The target is the GST C-terminal domain of maleylacetoacetate isomerase from Rattus norvegicus.

Target sequence: DPQKRAIVRMISDLIASGIQPLQNLSVLKQVGQENQMPWAQKAITSGFNALEKILQSTAGKYCVGDEVSMADVCLAPQVANAERFKVDLSPYPTISHINKALLALEAFQVSHPCRQPDTPA

Starting minibinder sequence: MSVVDQLRELRRRIRRNRPDYETVEREVVQFLFEHADASPEDRLRLKVLGKYFLESYQYFLANQ

Backbone model:
């Protein structure tokens, strides 16, 4: 469905381009290790504010309706990253609900960093 | 060795050698392309694992 694909692409691009707190290594080196936490938190919070509102109109069980899409593939790692940077997720219940549903799926469980047998944090 | 295990092994090699992010991104994208004919379930696993790895790798490099 072309309209669903367009919505999925919009959400995926928002997460990948607009929310990622780590734009590239040069930005992180420029802000310094002490500033990475607040920088990442600001980027994530700004993006999650916009994303939460969009998802209120697009979401069903997952980001766009009830079928897993590329938007979900982008969302779950970004939520894990938000937790790594200790972002408070209480303002984002739609994001949190979707992430919880995704983490019930085997593909997202086996890929989650804390569940991989050979992975540090 | 499953395709997920192959991607995990690629991840281990990458973390050991610590190439720049652009190189890692190309290697992950190439790996996904090489497995485009895998089952829908395996393709989903690879996409998710790849995204988790790329997100965490930027953080890993920044904290070295």
């Amino acid at each position: 469905d072309p309209q669903k694909r367009a919505i999925v692409r919009m959400i995926s691009d928002l997460i990948a381009s607009g929310i990622q707190p780590l734009q590239n290594l040069s930005v992180l080196k420029q802000v310094g290790q002490e500033n990475q936490m607040p920088w990442a938190q600001k980027a994530i919070t700004s993006g999650f504010n916009a994303l939460e509102k969009i998802l209120q109109s697009t979401a069903g069980k997952y980001c766009v309706g009830d079928e897993v899409s590329m938007a979900d593939v982008c969302l779950a790692p970004q939520v894990a990253n938000a937790e790594r940077f200790k972002v408070d997720l209480s303002p984002y219940p739609t994001i949190s609900h979707i992430n919880k549903a995704l983490l019930a799926l085997e593909a997202f469980q086996v890929s989650h960093p804390c569940r991989q047998p050979d992975t540090p944090a | 060795m499953s395709v997920v295990d192959q991607l995990r092994e690629l991840r281990r090699r990458i973390r050991r050698n610590r190439p720049d992010y652009e190189t890692v991104e190309r290697e992950v994208v190439q790996f996904l392309f090489e497995h485009a004919d895998a089952s829908p379930e395996d393709r989903l696993r690879l996409k998710v694992l790849g995204k988790y790895f790329l997100e965490s790798y930027q953080y890993f490099l920044a904290n070295q």

All structures here are computed, so every effect on binding is a prediction rather than a measurement.

## Variant 1

What happens when binder serine 56 goes to tryptophan and tyrosine 59 to glutamate?

Result: Predicted affinity falls sharply. In helix 3 of the starting template, Tyr59 rests against target Arg84 and Phe85, while Ser56 grazes Arg84. The variant cannot be placed reliably on the target. Either the lost ring at 59 or the added bulk at 56 could be responsible.

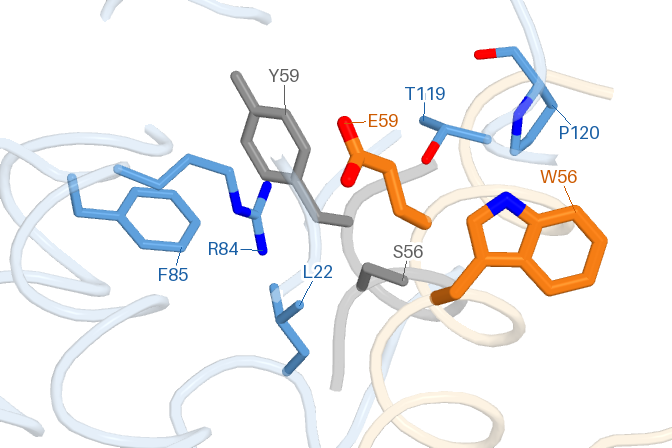
Tyrosine 59 to glutamate and serine 56 to tryptophan, with old side chains gray, new ones orange, and target residues, including Arg84 and Phe85, blue. These views use one predicted model apiece and draw its polar contacts as dashes; the text goes by what most predictions agree on, which may be fewer bonds.

## Variant 2

How does the binder respond to changing lysine 51 to alanine in helix 3?

Result: It outperforms the start in silico and becomes the template. Lys51 lies against target Val73 and Pro77, which alanine only brushes. Binder Glu55 gains contact with target Asn81, and binder Gln58 with target Leu25. Removing a long, charged side chain from this nonpolar patch may let the helix settle better.

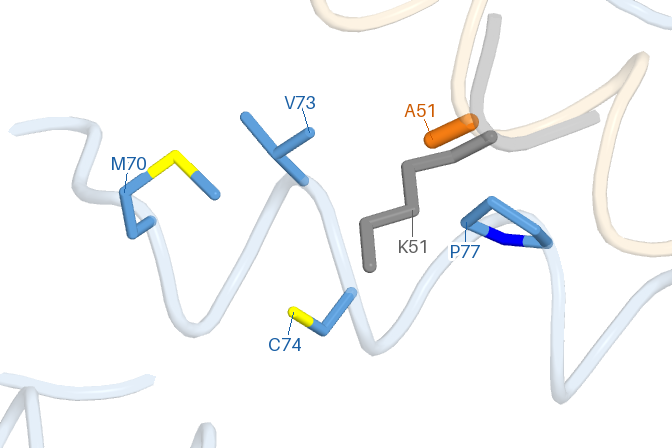
Lysine 51 to alanine, near target Val73 and Pro77.

## Variant 3

What does mutating binder serine 56 to aspartate do?

Result: Predicted affinity holds about level, and the template stays. Asp56 turns a marginal contact with target Arg84 into a salt bridge, but binder Gln58 loses its packing against target Leu25. The two effects may cancel.

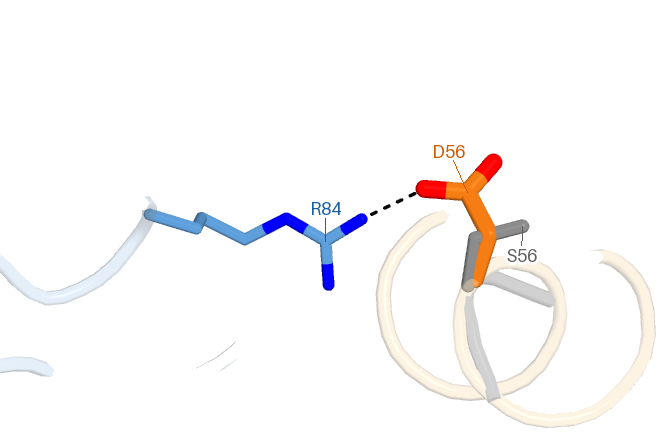
Serine 56 to aspartate, near target Arg84.

## Variant 4

What follows from changing binder leucine 32 to isoleucine and glutamine 58 to glutamate?

Result: Predicted affinity rises, and both mutations join the template. Position 32, in helix 2, has no stable target contact before or after. In helix 3, Glu58 keeps glutamine's packing against target Asn24 and Leu25 and its hydrogen bond to the Leu25 backbone. These contacts do not explain the gain, and neither mutation can be credited alone.

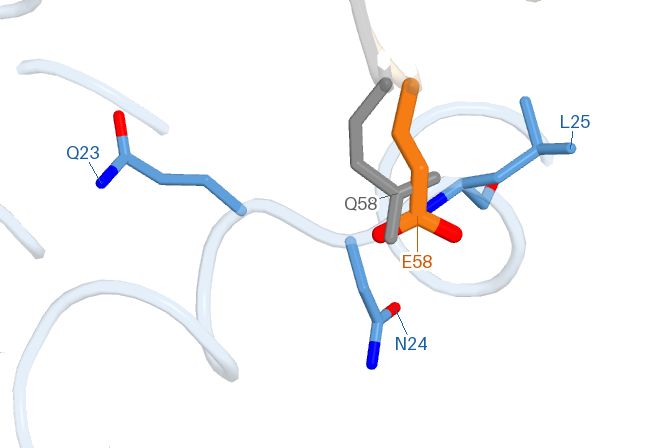
Glutamine 58 to glutamate, near target Asn24 and Leu25.

## Variant 5

How does binder glutamate 55 to valine, in helix 3, fare?

Result: It is inferior by the score and is set aside. Glu55 hydrogen-bonds to target Gln20 and Asn81. Valine still sits against target Pro77 and Asn81, but its nonpolar side chain makes neither bond and no longer meets Gln20, which probably accounts for the decline in this template.

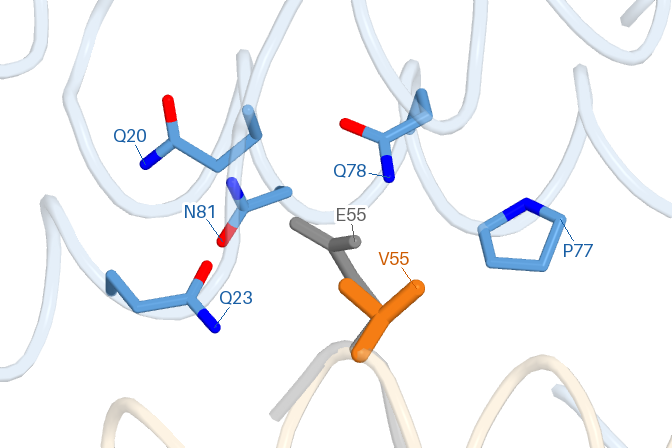
Glutamate 55 to valine, near target Gln20, Pro77 and Asn81.

## Variant 6

Does changing binder arginine 16 to isoleucine matter?

Result: The variant roughly ties with the template in silico and is not adopted. Neither side chain at this helix 1 position engages the target consistently, so the charge appears dispensable.

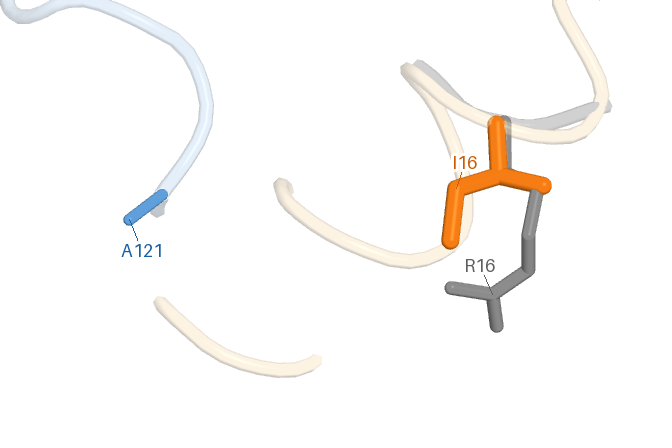
Arginine 16 to isoleucine, with target Ala121.

## Variant 7

What about arginine 18 to asparagine, in a binder loop?

Result: Predicted affinity falls, so Arg18 stays. Neither residue holds a lasting target contact, and binder Glu58 even gains a hydrogen bond to the backbone of target Asn24. The contacts leave the loss unexplained.

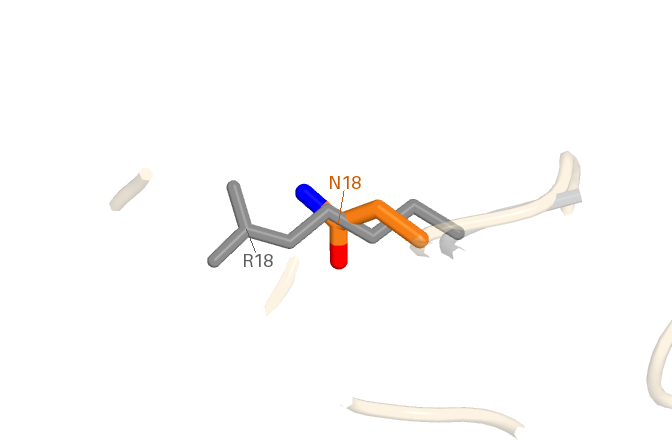
Arginine 18 to asparagine, with no target residue close enough to show.

## Variant 8

What is the effect of binder alanine 51 to isoleucine?

Result: The variant underperforms badly in silico and is dropped. Ala51 just reaches target Val73 and Pro77, whereas with isoleucine no dependable bound arrangement emerges. Given that alanine also beats lysine, small size seems to matter more here than hydrophobicity.

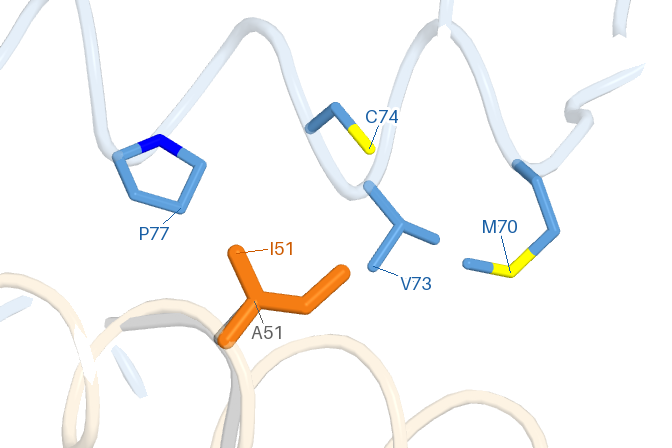
Alanine 51 to isoleucine, overlaid on the template's pose near target Val73 and Pro77.

## Variant 9

What if binder helix 3 takes lysine 47 to arginine, valine 48 to methionine, tyrosine 59 to glutamine and leucine 61 to proline?

Result: The combination is far inferior by the score and is discarded. In the template, Lys47 skims target Met70 and Val73, and Val48 nestles against target Val73, Phe108 and Ser111. Binder Tyr59 meets target Arg84 and Phe85, and binder Leu61 meets target Leu25. The variant's placement is uncertain. Proline may distort the helix and the other mutations may spoil its fit, but their effects cannot be separated.

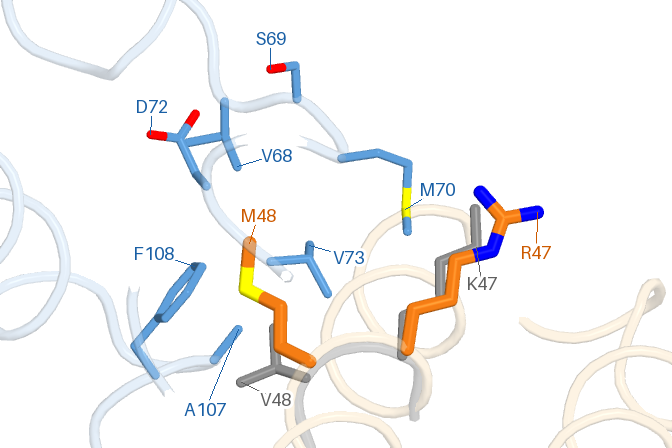
Lysine 47 to arginine and valine 48 to methionine, overlaid on the template's pose near target Met70, Val73 and Phe108.

## Variant 10

How do binder leucine 49 to methionine, glutamate 55 to valine, serine 56 to aspartate and asparagine 63 to glutamine act together?

Result: Predicted affinity rises, and all four helix 3 mutations enter the template. Met49 preserves the packing and backbone hydrogen bond with target Ser111, and Gln63 preserves hydrogen bonds to target Gln33 and Gln36. Asp56 gains a salt bridge to target Arg84, while Val55 gives up the bonds to target Gln20 and Asn81. Binder Arg8 also loses its bond to the backbone of target Val110, and binder Tyr52 its contact with target Ala80.

Singly, Val55 lowers predicted affinity and Asp56 is neutral, so the gain may come from the other two mutations or from the combination.

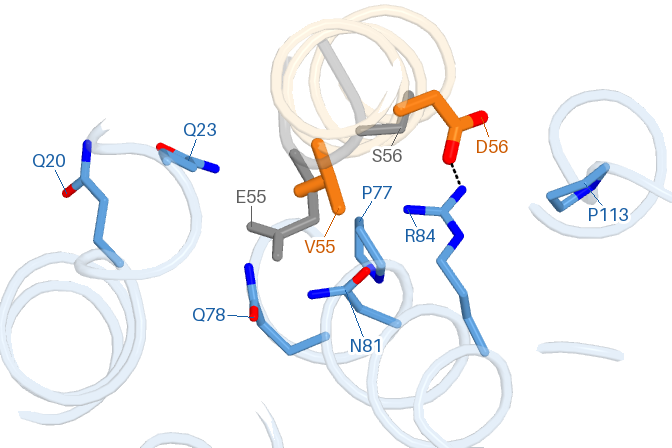
Glutamate 55 to valine and serine 56 to aspartate, near target Pro77, Asn81 and Arg84.

## Variant 11

What comes of changing binder arginine 45 to lysine, methionine 49 to threonine, tyrosine 59 to glutamine and alanine 62 to histidine?

Result: Predicted affinity falls steeply, and the template stands. Lys45 retains the salt bridge to target Glu106, and Thr49 trades packing against target Ser111 for an added hydrogen bond. Gln59 bonds to target Asn81 and still meets Phe85, but leaves Arg84. His62 shifts from target Leu28 to Leu25, bonding to its backbone.

Elsewhere, binder Arg8 regains its bond to target Val110, binder Gln63 loses its bonds to target Gln33 and Gln36, and binder Glu41 nears the like-charged target Glu106. The new hydrogen bonds apparently cannot offset the lost contacts and possible repulsion.

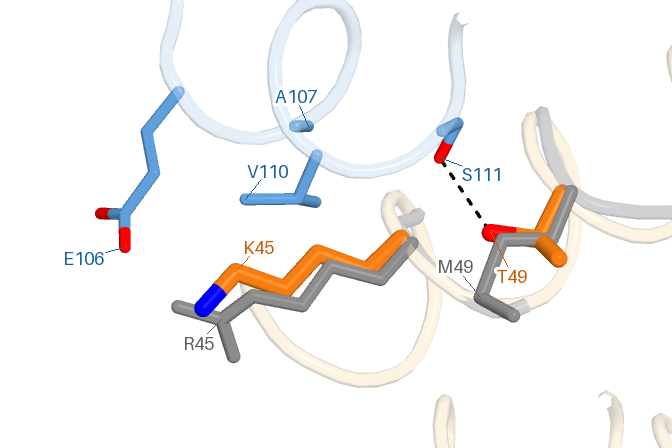
Arginine 45 to lysine and methionine 49 to threonine, near target Glu106 and Ser111.

## Variant 12

Does valine 24 to alanine, in binder helix 2, make a difference?

Result: The variant is superior by the score and becomes the template. Neither residue has a persistent target contact, so the interface offers no explanation. A change in how the binder's helices fit together is one possibility.

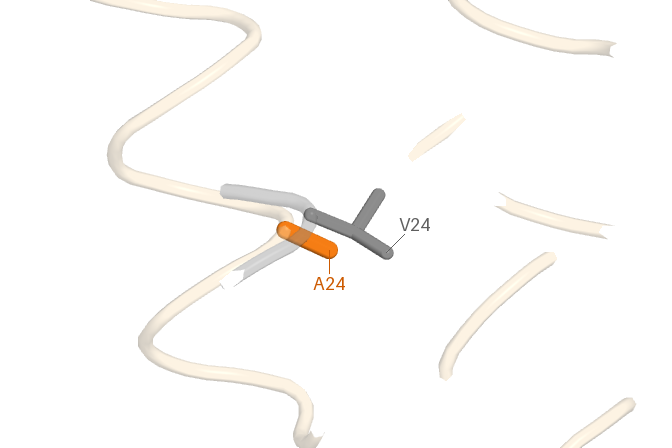
Valine 24 to alanine, with no target residue close enough to show.

## Variant 13

What does binder arginine 45 to lysine do on its own?

Result: Predicted affinity is essentially unchanged, and Arg45 stays. Both residues form a salt bridge with target Glu106 and lie against Ala107. Lysine adds packing with target Glu106 and Val110, as does binder Glu58 with target Leu25, without evident benefit. Either positive side chain seems to serve.

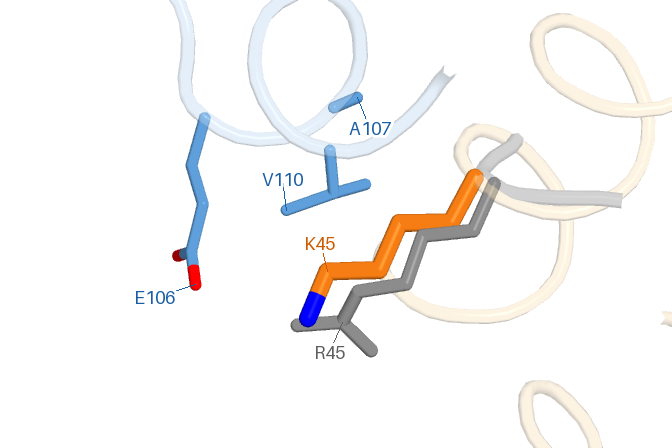
Arginine 45 to lysine, near target Glu106, Ala107 and Val110.

## Variant 14

How does the binder fare with leucine 44 to methionine, arginine 45 to leucine, valine 48 to serine and glutamine 63 to leucine?

Result: It underperforms heavily in silico and is not kept. No trustworthy complex emerges, so only the template's contacts offer clues. There, Leu44 meets target Ala107, Arg45 pairs with target Glu106, Val48 covers target Val73 and Phe108, and Gln63 bonds to target Gln33 and Gln36. Leucines cannot supply those polar interactions, and serine suits a nonpolar patch poorly, so several losses may add up.

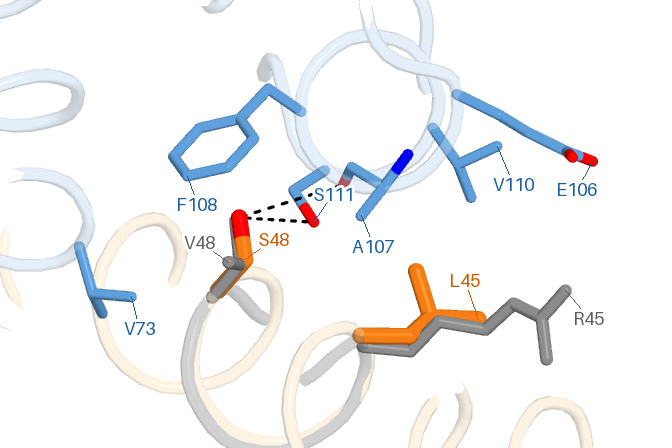
Valine 48 to serine and arginine 45 to leucine, near target Val73, Glu106 and Phe108.

## Variant 15

What if binder glutamate 27 to methionine accompanies arginine 45 to lysine?

Result: The pair is comparable to the template by the score and is not carried forward. Position 27, in helix 2, has no regular target contact either way, and Lys45 maintains the salt bridge to target Glu106. Binder Met49 gains packing against target Ser111, and binder Glu58 against target Leu22, to no clear advantage.

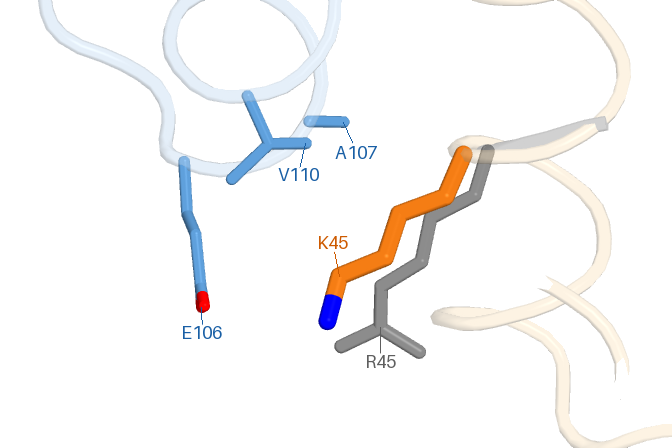
Arginine 45 to lysine, with target Glu106 and Ala107.

## Variant 16

What happens with binder alanine 51 to valine and glutamate 58 to valine?

Result: Predicted affinity falls a long way, leaving the template unchanged. Val51 presses more fully against target Val73 and Pro77. Val58 loses the contact with target Asn24 and the bond to the Leu25 backbone, only grazing Leu25 and Leu28. Crowding at 51, lost anchoring at 58, or both could be the cause.

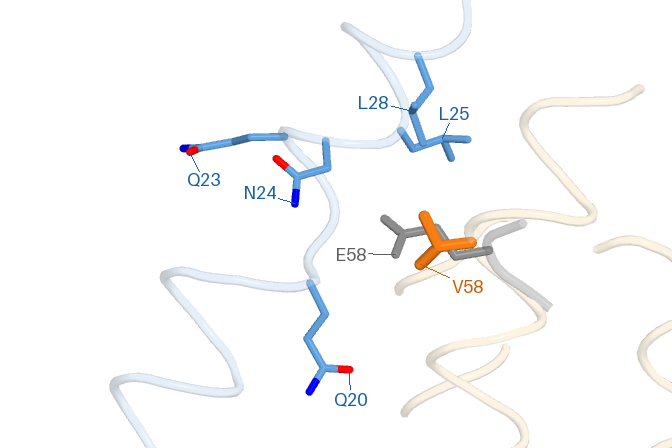
Glutamate 58 to valine, near target Asn24, Leu25 and Leu28.

## What does this target want from a binder?

Variant 12 is the best design overall, far superior to the start by the score and with a confidently predicted interface. Its mutations give it Ala24, Ile32, Met49, Ala51, Val55, Asp56, Glu58 and Gln63.

Final sequence: MSVVDQLRELRRRIRRNRPDYETAEREVVQFIFEHADASPEDRLRLKVMGAYFLVDYEYFLAQQ

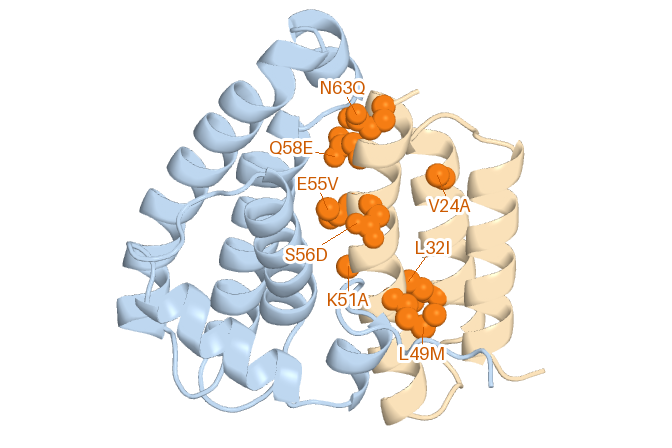
The final complex, with the target pale blue, the binder pale orange and side chains that differ from the start as orange spheres.

The predictions favor an interface carried by binder helix 3, with nonpolar and aromatic side chains along its face. Leu44 meets target Ala107, Val48 meets target Val73 and Phe108, and Tyr59 meets target Arg84 and Phe85. Binder Tyr52, never mutated here, spans target Ala76, Pro77, Ala80 and Ser111 through Pro113, while binder Leu61 and Ala62 cover target Leu25 and Leu28.

Around these, the favored design has a positive residue at 45 for target Glu106, a hydrogen-bonding residue at 58 for the target Leu25 backbone, and an amide at 63 for target Gln33 and Gln36. Binder Val55 and Asp56 are favored only as part of a combination with Met49 and Gln63.

The predictions also favor keeping binder position 51 small. On the less direct evidence of combined mutations, they argue against replacing Tyr59 or Val48, adding bulk at 56, stripping the polar groups from 45, 58 or 63, or putting proline in helix 3.